Student: The target is an IraD/Gp25-like domain-containing protein from bacteria.

Target sequence: MTAFLGKGWRFPIKPNGRGGLDYAEGTDLIEQSIWLILSTSPGSRVMVPEFGCGIHDYVFASNTDRLRATIAAEVQRALVRFEPRIDVLSVRTRTSADSESTLLIHIDYRIRANNAFHNLVYPFFINEGEG

Starting minibinder: MPKDYSLEEIKRALKEFEKVKPEEGKVFIRFLEKYGGKNSEFPSRILENFAKSHKPLRKAVKKVLGR

Here is the predicted structure of the unmutated complex.
Amino acid sequence: MTAFLGKGWRFPIKPNGRGGLDYAEGTDLIEQSIWLILSTSPGSRVMVPEFGCGIHDYVFASNTDRLRATIAAEVQRALVRFEPRIDVLSVRTRTSADSESTLLIHIDYRIRANNAFHNLVYPFFINEGEG
Amino acid sequence: MPKDYSLEEIKRALKEFEKVKPEEGKVFIRFLEKYGGKNSEFPSRILENFAKSHKPLRKAVKKVLGR
């Protein structure tokens, strides 16, 4: 049952403030929404300029403990604001063992409609200025 | 300007990216394996979003996919 991918129906991206529709059982739709929120810079959507996540402002920052904590806070804030179908249980960031320029953002969440627990790992690449 | 790449095309672009950024490429390939499933539409949209802000990935996509 997938209404997201062009069946003529799409979930609203904005928080609805109350339980919402029963479409939240779609694990794939929620996961895709999370990826969309995190990969979008605020100001890039004309109709909803605040939509997105502020992590893209930090692509030039040094990979420090403070940066990693800041990234985690920004991710949590964005998901709480824009993905109302979940409860965000934790957001943790760590540097990839394979790359000092890659942060792995671990997100534990619960889908409110069915109380299912999920984990998602989102890669965030620090720009090194390569031209 | 359609951006619906097949899963194989996405893998080829990521392998080219891995030649330039080996560790970052491995992370992104693992993402594709974990979340891509059999449907390439979602991975294609994510690849576009990352390519907008990440020049080395954008160059790899253009080299392999001609776009």

Tutor: Every structure and every effect on binding here is a model's prediction, with nothing measured in an assay.

Student: What does F42→N do to the binder?

Tutor: It ranks about level with the start, which remains the incumbent. Position 42 is in helix 3, but neither version docks convincingly, so there are no contacts to compare.

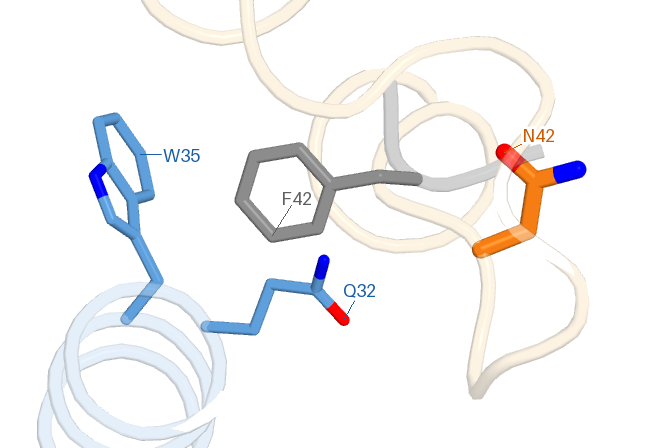
F42→N is shown with target Q32 and W35, with the old side chain gray, the new one orange and target residues blue. Here and below, any dashes link polar atoms that lie close in one sampled model; the text goes by what most predictions agree on, which may be fewer bonds.

Student: What about K21→R?

Tutor: The ranking hardly moves, and the substitution is not kept. The modelled arginine, in a loop, rests against target D98, whereas the starting design has no reliable placement, but that contact brings no clear gain here.

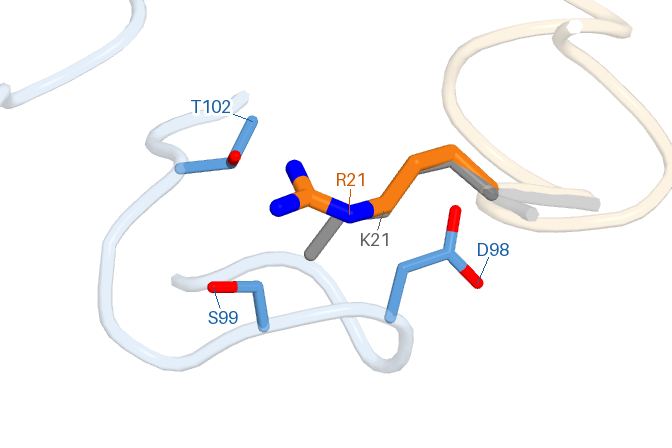
K21→R is shown with target D98, S99 and T102, with the old binder overlaid on the new pose.

Student: And P56→S?

Tutor: It makes no real difference in silico, so the start stays. Replacing proline can ease helix formation, but the docking is uncertain with either residue at this spot in helix 4.

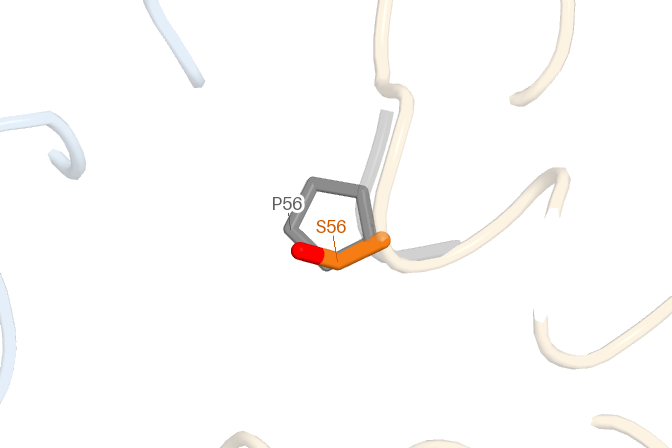
P56→S is shown with the old binder overlaid on the new pose and no target residue nearby.

Student: How does N49→H fare?

Tutor: It ranks far higher and becomes the incumbent. With asparagine the binder has no settled placement; now the histidine in helix 3 lies against target S39. Its ring may offer a broader surface that helps seat the helix, though this contact alone hardly explains so large a gain.

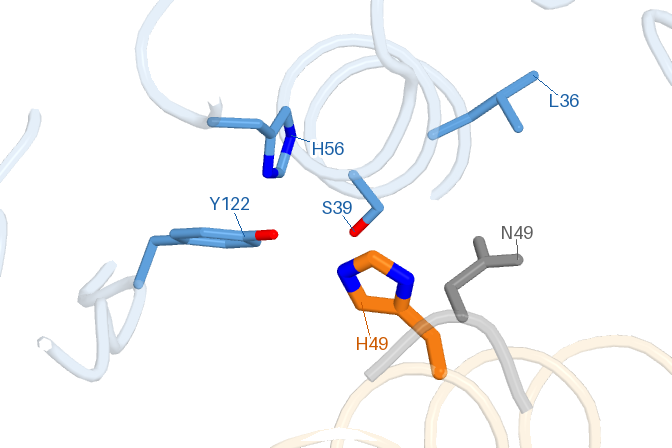
N49→H is shown with target L36, S39, H56 and Y122.

Student: What happens with G36→Y?

Tutor: It comes out behind in the prediction and is dropped. The loop glycine's backbone hydrogen-bonds to target D28, while tyrosine finds no lasting partner. Binder Y35 gains a hydrogen bond to target Q32, and binder K38 a salt bridge to target D28, but binder F28 leaves target W35 and binder K34 loses its bond to the backbone of target N119. The loop probably rearranges without glycine's flexibility.

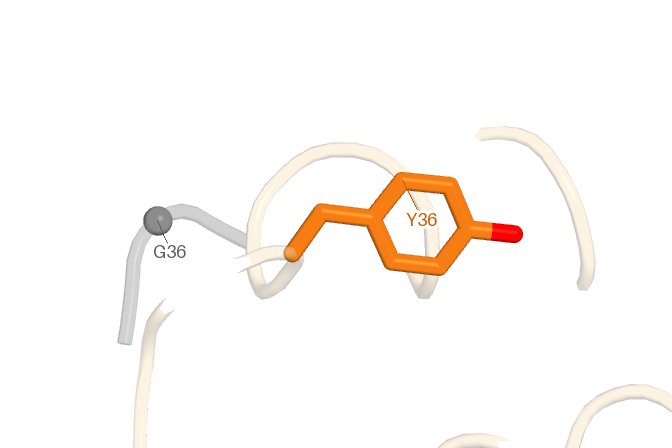
G36→Y is shown with the old binder superimposed on the new pose and no target residue in range.

Student: What if K21→R is made on the design carrying H49?

Tutor: It outperforms the incumbent in silico and is carried forward. Lysine and arginine both lie against target D98, so the contacts do not explain the gain. Arginine's broad, charged tip may suit that acidic loop, but given its earlier neutral result, perhaps only once the binder is well seated.

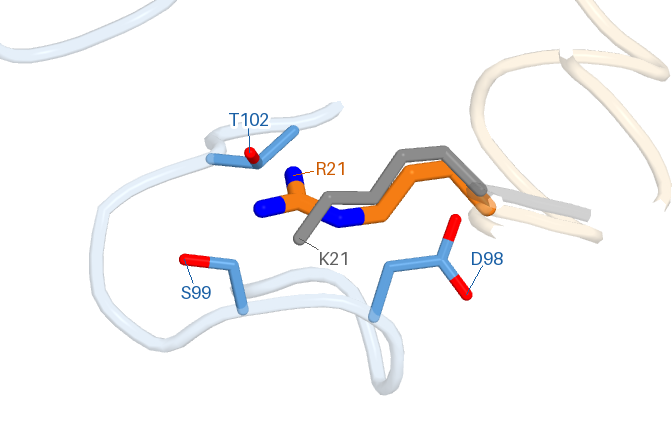
K21→R is shown beside target D98, S99 and T102.

Student: How about K15→E?

Tutor: It ranks lower, so lysine stays. Neither residue at this helix 1 position holds on to the target. Binder H49 gains a hydrogen bond to the backbone of target S39, while binder R30 loses its bond to target N119. Any effect of the charge reversal is presumably indirect.

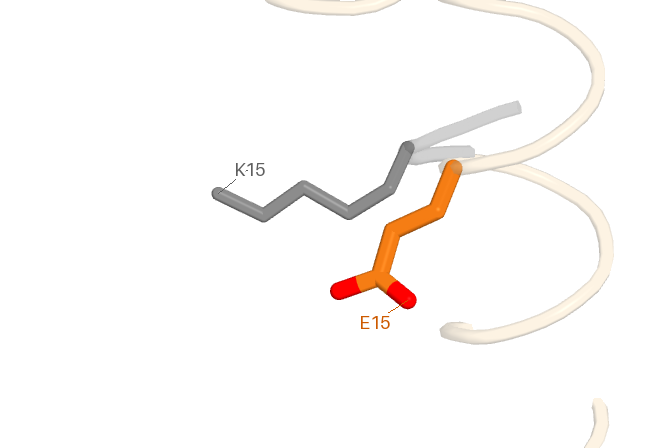
K15→E is shown with no target residue close enough to draw.

Student: What does F31→L do?

Tutor: It is predicted to weaken binding greatly and is discarded. Both side chains reach from helix 2 to target W35, but with leucine the binder shifts. Contacts form with target D28 and D98, while binder F28, R30 and K34 lose contacts with target W35, N119 and E31, respectively. The larger, flat phenylalanine seems to set the helix's position against the tryptophan.

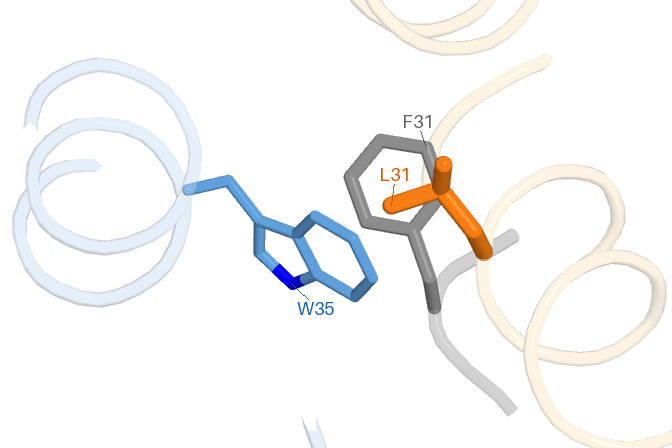
F31→L is shown with target W35.

Student: And F50→H?

Tutor: That design falls far behind in the prediction, and F50 stays. From helix 3, phenylalanine nestles among target W35, Y122, P123 and F125. Histidine still touches target Y122 and F125 and hydrogen-bonds to Y122 and the P123 backbone, but both it and binder F42 lose contact with target W35. Polar bonds apparently cannot repay the lost packing in this hydrophobic patch.

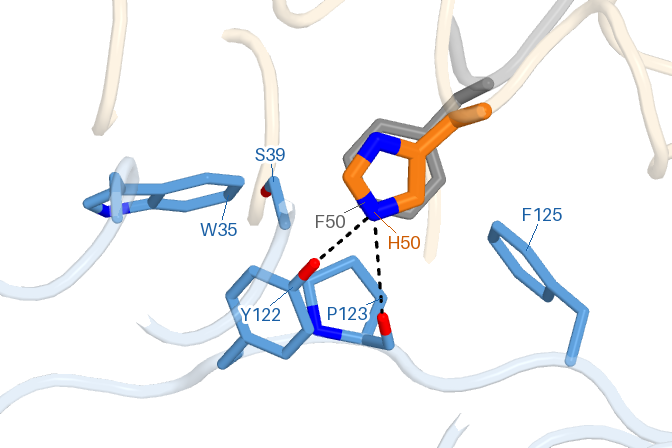
F50→H is shown with target W35, S39, Y122, P123 and F125.

Student: Where does H54→S land?

Tutor: It ranks lower and is set aside. Either loop residue touches target F125, though serine probably covers less of the ring. Contacts also reshuffle around target S96 to S99, and hydrogen bonds to target D98, N119 and D28 disappear.

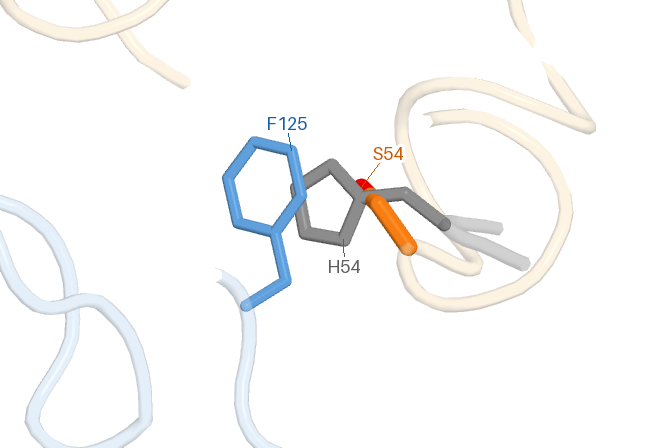
H54→S is shown beside target F125.

Student: What about Y35→W in the binder?

Tutor: It underperforms in silico, so tyrosine remains. Both rings reach from the loop to rest on target Q32. The contacts leave the difference unexplained, although the bulkier tryptophan may fit less comfortably.

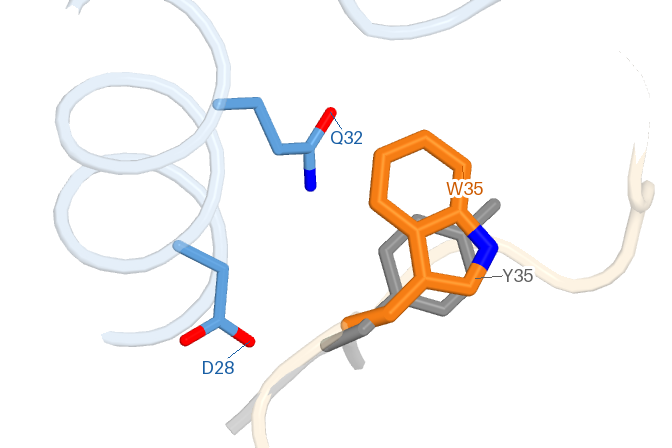
Binder Y35→W is shown with target D28 and Q32.

Student: And S53→Q?

Tutor: It is predicted to be tolerated, without a gain that would displace the incumbent. Serine in helix 3 has no persistent contact, and the longer glutamine only grazes target F125, probably too lightly to matter.

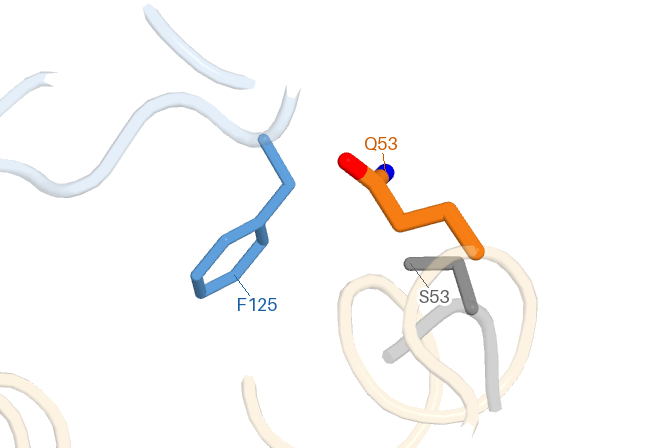
S53→Q is shown with target F125.

Student: How does F28→L compare?

Tutor: It is predicted to weaken binding and is not kept. This helix 2 phenylalanine spans target W35, P123 and F125, whereas leucine no longer reaches F125. A salt bridge to target E128 and a hydrogen bond to target Y122 appear elsewhere, but binder V27, R30 and K34 each lose contact with a partner. The ring's reach seems to help anchor the helix.

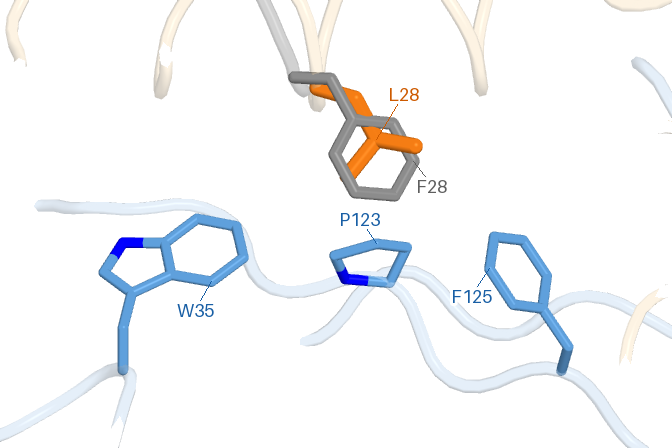
F28→L is shown with target W35, P123 and F125.

Student: What comes of G37→N?

Tutor: The substitution is predicted to be severely damaging, so glycine stays. It only brushes target D28, and asparagine makes no stable contact. However, the neighbouring G36 loses its backbone hydrogen bond to target D28, and binder V27 and R30 part from target W35 and N119. This loop may need a backbone shape that glycine adopts most easily.

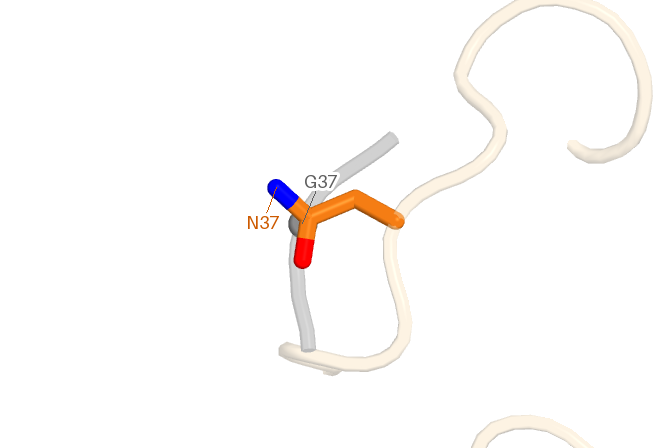
G37→N is shown with no target residue nearby.

Student: What about E24→K?

Tutor: It ranks far lower and is rejected. The helix 2 glutamate lies against target D98, T102 and F125, hydrogen-bonding to T102 and, through its own backbone, to D98. Lysine might seem a better neighbour for that acidic residue, yet with it the binder has no dependable placement. Glutamate's bonding and fit probably outweigh the repulsion between like charges.

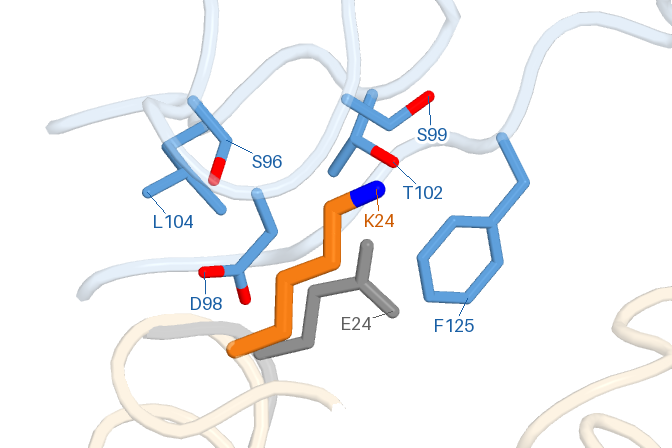
E24→K is shown with target S96, D98, T102 and F125, with the variant overlaid on the earlier design's pose.

Student: And E41→Y?

Tutor: It is essentially tied in the prediction, and the incumbent stands. Glutamate in helix 3 has no regular partner on the target, while tyrosine reaches target F11. That added contact may be too peripheral to help.

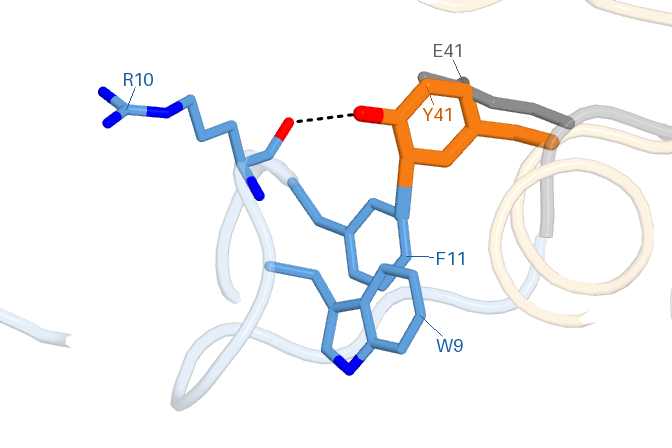
E41→Y is shown with target W9, R10 and F11.

Student: Which design is best overall?

Tutor: The one carrying N49→H and K21→R. It ranks far higher than the start, and its interface is predicted with confidence.

Final sequence: MPKDYSLEEIKRALKEFEKVRPEEGKVFIRFLEKYGGKNSEFPSRILEHFAKSHKPLRKAVKKVLGR

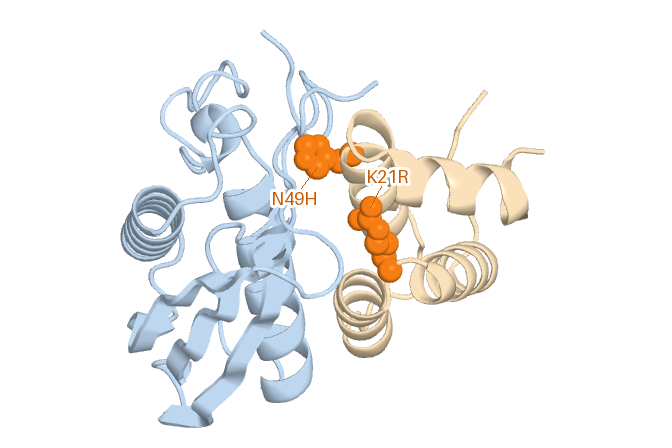
The whole final complex is shown with the target pale blue, the binder pale orange and the side chains from K21→R and N49→H as orange spheres.

Student: So what does this target want from a binder?

Tutor: The predictions favor aromatic, hydrophobic cover over target W35, Y122, P123 and F125. Binder F28, F31 and F50 supply it, supported by V27, F42 and I46. Around that core, they favor binder histidines at 49 and 54, against target S39 and F125, and binder tyrosine at 35, against target Q32.

At the target's D98 loop, they favor binder glutamate at 24 and, with H49 present, arginine at 21. Binder E23 and K34 form modelled salt bridges to target R94 and E31, and binder R30 hydrogen-bonds to target N119, though no substitution tests those positions. Near target D28, glycine is preferred at binder positions 36 and 37.

The predictions argue against shrinking the binder's core rings or making them polar, adding side chains to those glycines, enlarging Y35, trimming H54, and reversing the charge at 15 or 24.